Changing a nanobody against a DUF2249 domain-containing protein

The target is a DUF2249 domain-containing protein, or one domain of it: MENRYAAVLDVRRFAPADKHRTIFFVWEALPPGEQLLLINDHDPRPLYYQFAAEQTDRFDWNYVQEGPTEWKVQLGKR

The starting binder is this nanobody, numbered sequentially along the chain: EVQLLESGGGEVQPGGSLRLSCAASGFSVEDYAMSWYRQAPGKQREWVSTITIFDITLYAESVKGRFTISRDNAKNTLYLQMSSLRAEDTAVYYCAKRIARLGRRSGDASYYWGQGTLVTVKP

Every structure and every shift in binding described here is a prediction, not a measurement.

Q: The binder's I53, in CDR2, rests against F25 on a target helix. Is the I53F variant predicted to bind more tightly than its parent, the starting design?

A: No, far less tightly. The variant has no reliable placement on the target. Both side chains are hydrophobic, so the likely difficulty is fitting a larger, flat ring where a branched chain sat.

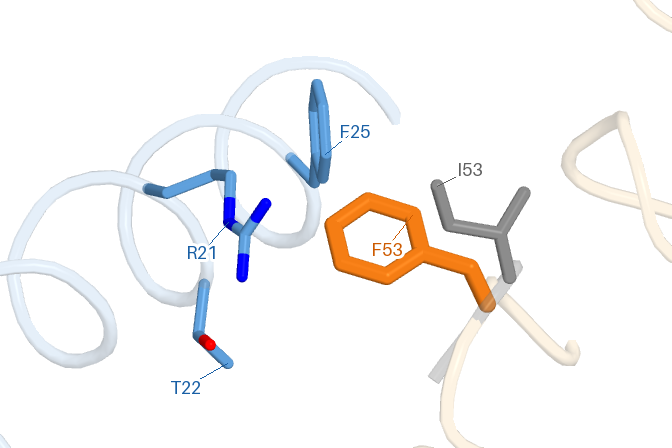
I53F is laid onto the parent's pose, with the old side chain gray, the new one orange, and target residues R21, T22 and F25 blue. The close-ups each come from a single predicted structure, whose polar contacts are dashed; the discussion ignores those that don't recur across predictions.

Q: The binder's T52, also in CDR2, touches target V26. Does T52F give better predicted affinity than the parent has?

A: No, much poorer affinity. No convincing complex emerges. Threonine is small and lies against the target helix, where there is probably too little room for phenylalanine.

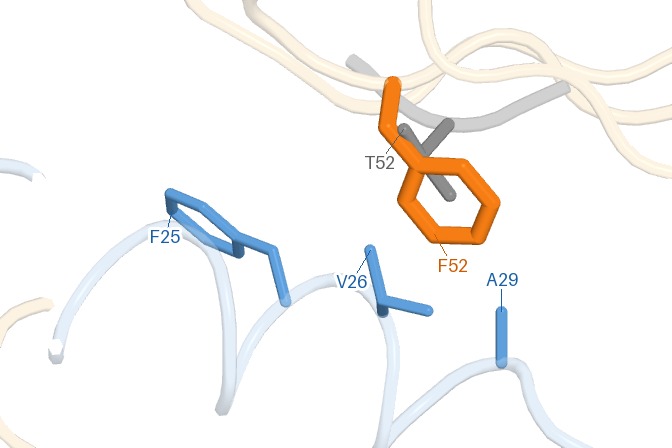
T52F is shown with target residues F25, V26 and A29.

Q: T52L puts leucine in place of that same threonine beside target V26. What is its impact on predicted binding strength?

A: Binding strength decreases. The loss is smaller than with phenylalanine, though the binder's placement is again uncertain. Leucine is more flexible than a ring, but it still adds bulk and removes a hydroxyl, and either could matter.

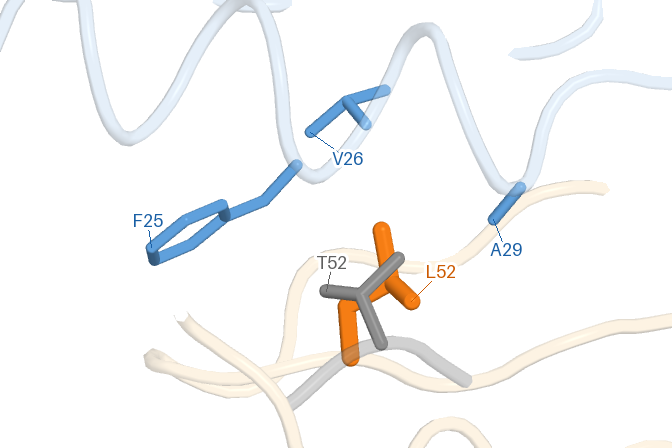
T52L appears beside the target's F25, V26 and A29.

Q: In CDR2, the binder's L58 nestles against target A6, V26 and L30. Is the L58I variant expected to bind more tightly than the parent?

A: No, far less tightly. Its bound arrangement cannot be modelled with confidence. Isoleucine matches leucine in size but branches closer to the backbone, which suggests that this hydrophobic patch is sensitive to shape.

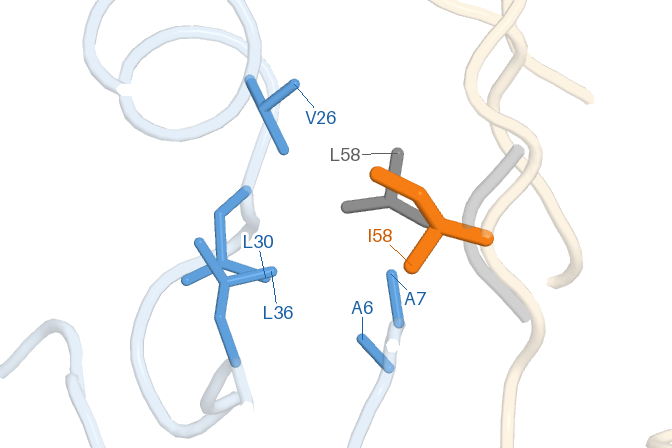
L58I is overlaid on the parent's pose among target residues A6, A7, V26, L30 and L36.

Q: The binder's T50, in CDR2, only grazes target A29. Does T50M give better computed affinity than the parent has?

A: No, much poorer affinity. The variant finds no dependable position on the target. A light contact need not mean there is space to fill, and the longer methionine may push the two surfaces apart.

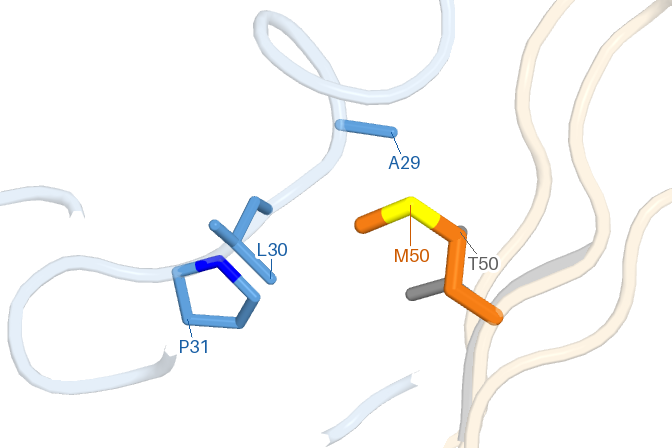
T50M is laid onto the parent's pose near target A29, L30 and P31.

Q: The ring of the binder's F54, in CDR2, lies against target T22 and F25. How does F54D affect predicted binding strength?

A: Binding strength decreases sharply. There is no trustworthy complex from which to read contacts. Aspartate probably gives up the ring's nonpolar packing and brings a charge that is costly to shield from water.

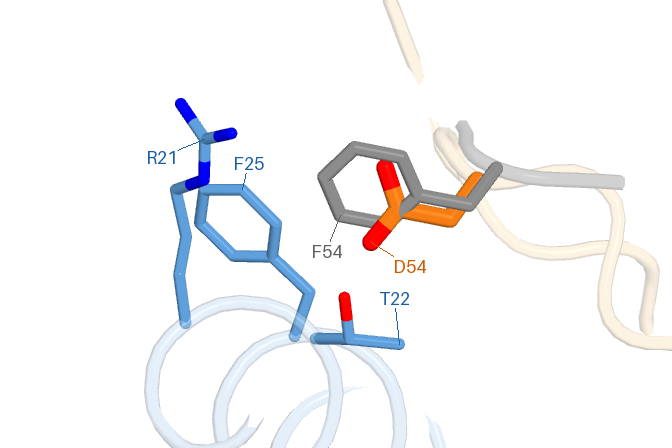
F54D is superimposed on the parent's pose beside target R21, T22 and F25.

Q: T52Y places tyrosine at the binder's contact with target V26. Is this variant predicted to bind more tightly than the parent?

A: No, far less tightly. How it would sit on the target is unresolved. Tyrosine has a hydroxyl, as threonine does, but carries it at the end of a large ring, so crowding is again a plausible cause.

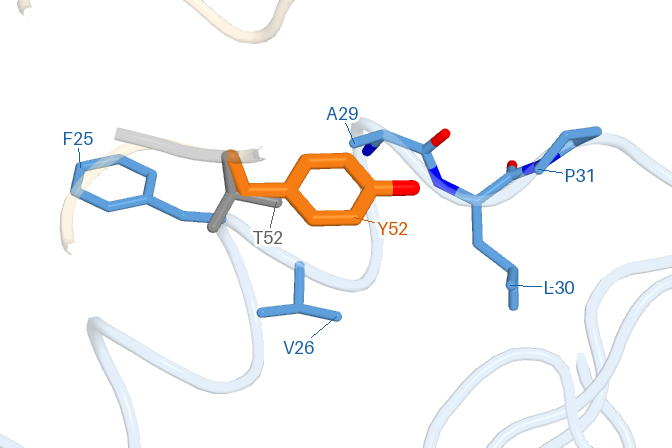
T52Y is overlaid on the parent's pose with target F25, V26, A29, L30 and P31.

Q: The binder's Y59, in CDR2, shares a backbone-to-backbone hydrogen bond with A6 in a target loop. Does Y59I give better predicted affinity than the parent has?

A: Yes, better affinity, and this variant becomes the parent. I59 keeps the same hydrogen bond, so the contacts do not explain the gain. Isoleucine favors an extended backbone and may help hold this segment in position for the bond.

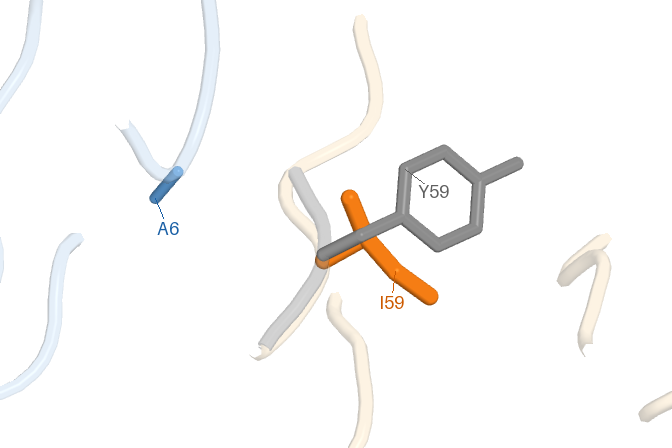
Y59I is shown next to target A6.

Q: The binder's I99, in CDR3, makes no lasting contact with the target. What does I99K do to modelled binding strength?

A: Binding strength increases, and the parent now carries Y59I/I99K. K99 has no consistent target partner either, so no direct contact accounts for the result. Lysine may suit a water-exposed position better, or alter how the loop lies.

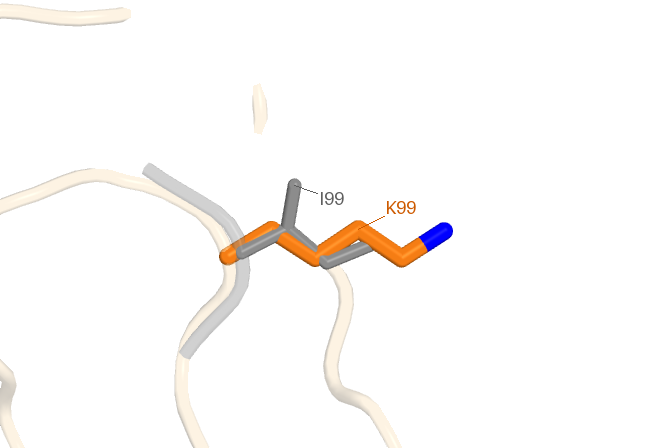
I99K is shown with no target residue near enough to draw.

Q: The parent's I59 holds the backbone hydrogen bond to target A6. Is the I59F variant expected to bind more tightly?

A: No, less tightly. F59 still makes the bond. Both aromatic residues tried here fare worse than isoleucine, which fits the idea that the branched side chain helps indirectly, through backbone shape.

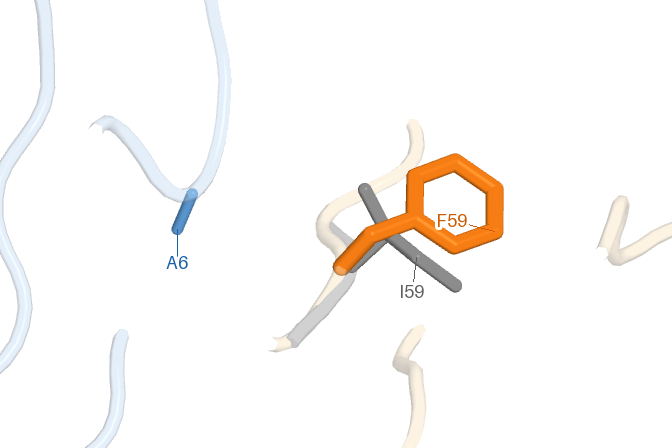
I59F appears alongside target A6.

Q: In the present parent, the binder's F54 leans on target T22. Does F54L give better predicted affinity?

A: No, poorer affinity. L54 touches target T22 and F25, and the binder's R105 gains packing against target E54. These added contacts leave the loss unexplained. Since both leucine and aspartate fall short, the ring's shape may matter as well as its nonpolar character.

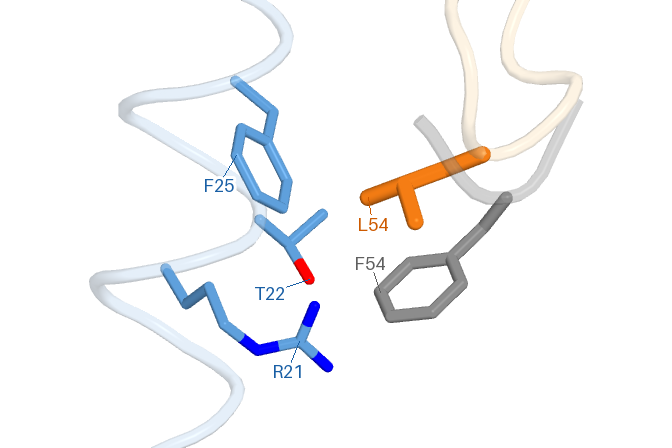
F54L is shown with target R21, T22 and F25.

Q: The binder's L58 now sits against target A6, A29 and L30. What is the impact of L58F on computed binding strength?

A: Binding strength decreases greatly. No well-defined binding arrangement is found. Together with L58I, this suggests that the patch fits leucine closely and accepts neither different branching nor a bulkier ring.

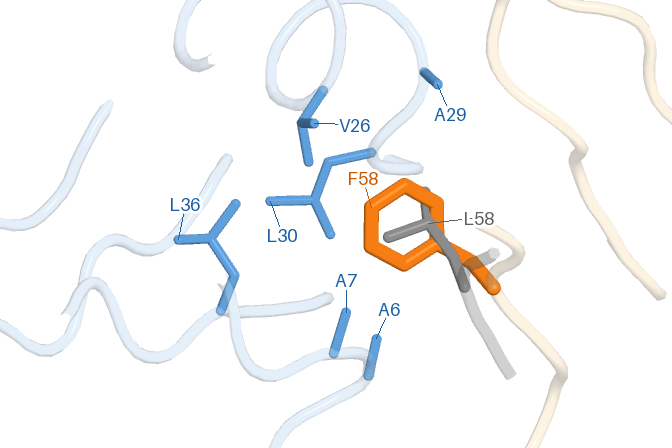
L58F is shown among target A6, A7, V26, A29, L30 and L36.

Q: The binder's Y111, in CDR3, has no persistent contact with the target. Is the Y111L variant predicted to bind more tightly than the parent?

A: No, less tightly. L111 also lacks a stable target contact, so the interface offers no direct explanation. The tyrosine may support the shape of CDR3 from within the binder.

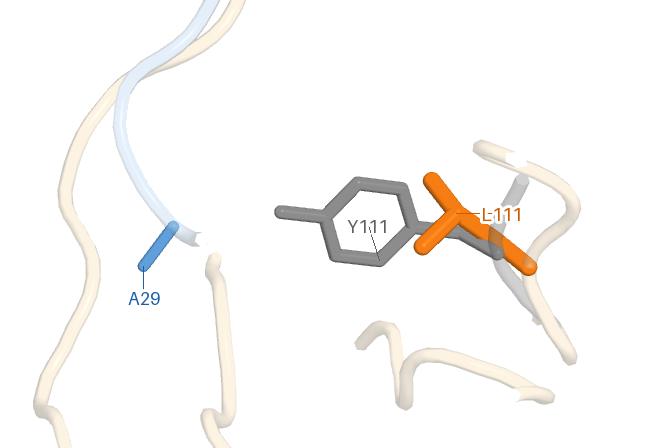
Y111L is pictured with target A29.

Q: The binder's I56, in CDR2, presses against target V26. Does I56T give better modelled affinity than the parent has?

A: No, much poorer affinity. The variant cannot be placed reliably. Threonine keeps the branching but is shorter and more polar, so it probably covers the target's hydrophobic valine less well.

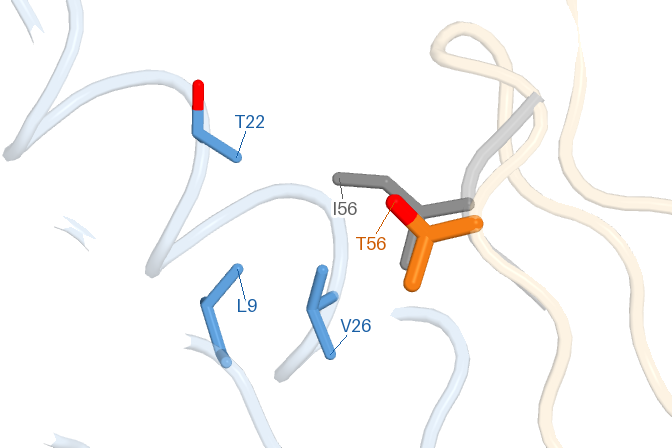
I56T appears with target L9, T22 and V26.

Q: In the parent, R105 of CDR3 only brushes target E28 and E54. How does R105Y affect predicted binding strength?

A: Binding strength increases, and the parent becomes Y59I/I99K/R105Y. Y105 settles against target F24 and F25, and packing among these rings probably offers more than arginine's glancing contacts with the glutamates. The gain comes even though the binder's R98 now lies near target K77, another positive charge.

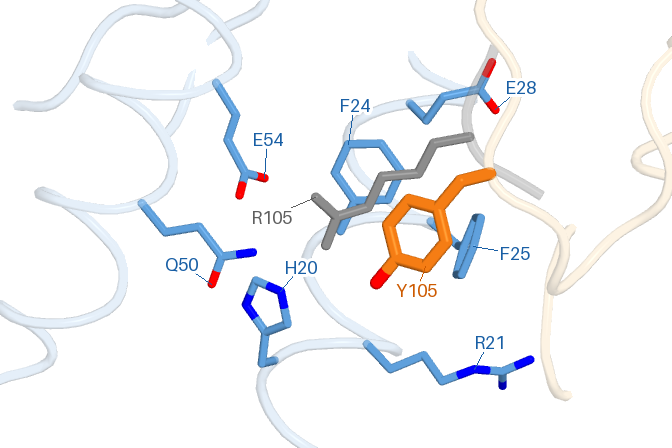
R105Y is shown with target residues including F24, F25, E28 and E54.

Q: The binder's T52 now contacts both V26 and A29 of the target. Is the T52V variant expected to bind more tightly than the parent?

A: No, less tightly. V52 only skims those two residues. The binder's F54 shifts from target T22 to F14, its Y105 loses target F25, and its R98 is no longer close to target K77. Valine is about the size of threonine, so bulk alone cannot explain the preference here. The hydroxyl may help set the shape of CDR2 and thus how the binder sits.

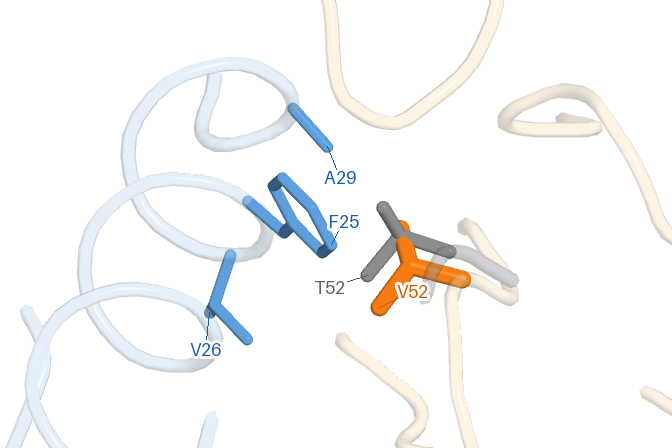
T52V is shown beside target F25, V26 and A29.

Q: The binder's R104, in CDR3, makes only faint contact with target F25. Does R104S give better predicted affinity than the parent has?

A: No, poorer affinity. S104 has no sustained contact with the target. So small a difference in contact hardly explains the loss, though arginine's reach or charge may help position the loop.

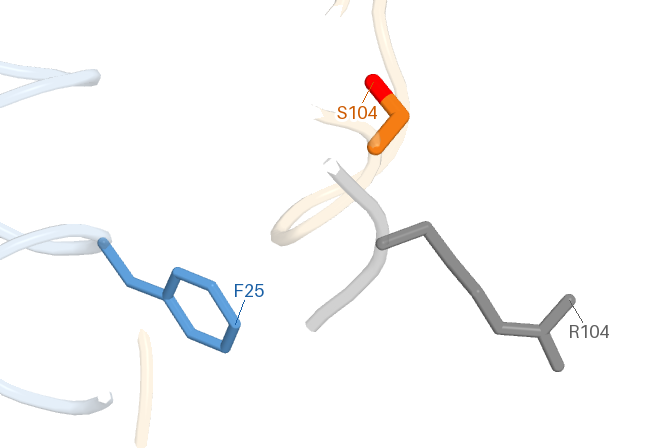
R104S is pictured with target F25.

Q: The binder's Y105 lies against target F24 and F25. What does Y105L do to computed binding strength?

A: Binding strength decreases. L105 still touches both rings, and the backbone of the binder's S106 gains a hydrogen bond to target E28. However, the binder's R98 loses its salt bridge to E28, along with its closeness to target K77. Tyrosine may fit the aromatic patch better while holding CDR3 where that bridge can form.

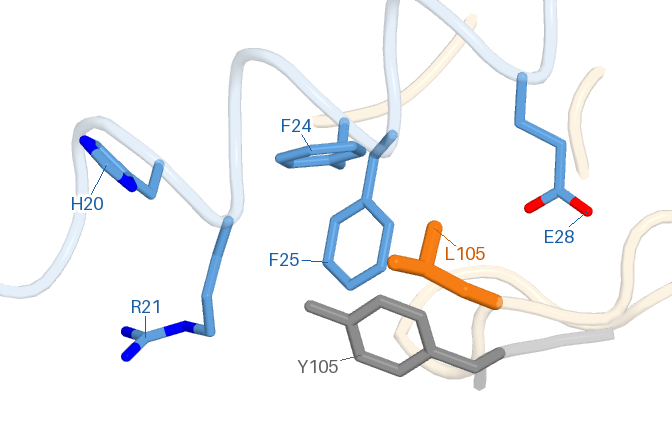
Y105L is shown with target H20, R21, F24, F25 and E28.

The best design overall carries Y59I/I99K/R105Y. It is predicted to bind far better than the starting design, and its interface is modelled with confidence.

Its sequence is: EVQLLESGGGEVQPGGSLRLSCAASGFSVEDYAMSWYRQAPGKQREWVSTITIFDITLIAESVKGRFTISRDNAKNTLYLQMSSLRAEDTAVYYCAKRKARLGRYSGDASYYWGQGTLVTVKP

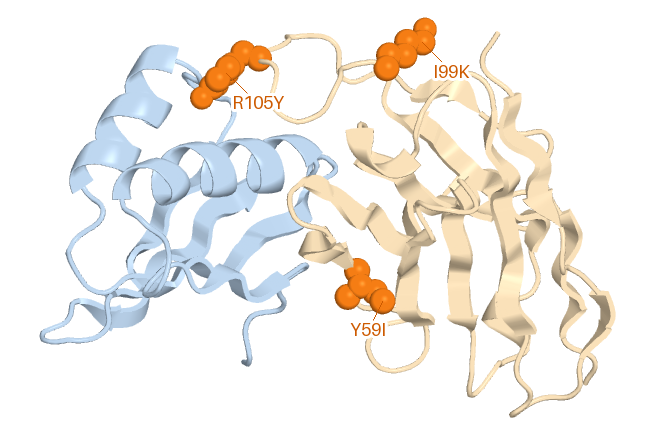
The whole final complex shows the target in pale blue and the binder in pale orange, with the side chains from Y59I/I99K/R105Y as orange spheres.

The predictions favor a binder whose CDR2 fits closely against the target helix spanning R21 to A29 and the nonpolar surface beside it. That means threonine at binder position 52 against target V26 and A29, isoleucine at 53 against F25, phenylalanine at 54 against T22, isoleucine at 56 against V26, and leucine at 58 against A6, A29 and L30. At 59, isoleucine is preferred to an aromatic residue, although each keeps the backbone bond to target A6. The framework adds contacts that no variant tests: binder W47 meets target A6, P31 and E34, binder E61 meets target R4, and binder K64 hydrogen-bonds to the backbone of target Y5.

In CDR3, the predictions favor tyrosine at 105 against target F24 and F25, in a loop that lets binder R98 pair with target E28 and the backbone of binder G103 bond to target R21. They also prefer the binder's K99, R104 and Y111 to the alternatives tried, despite little or no direct contact. They argue against added bulk at binder positions 50, 52, 53 and 58, and against smaller polar or charged side chains at 54 and 56. Even substitutes of matching size at 52 and 58 are predicted to weaken binding.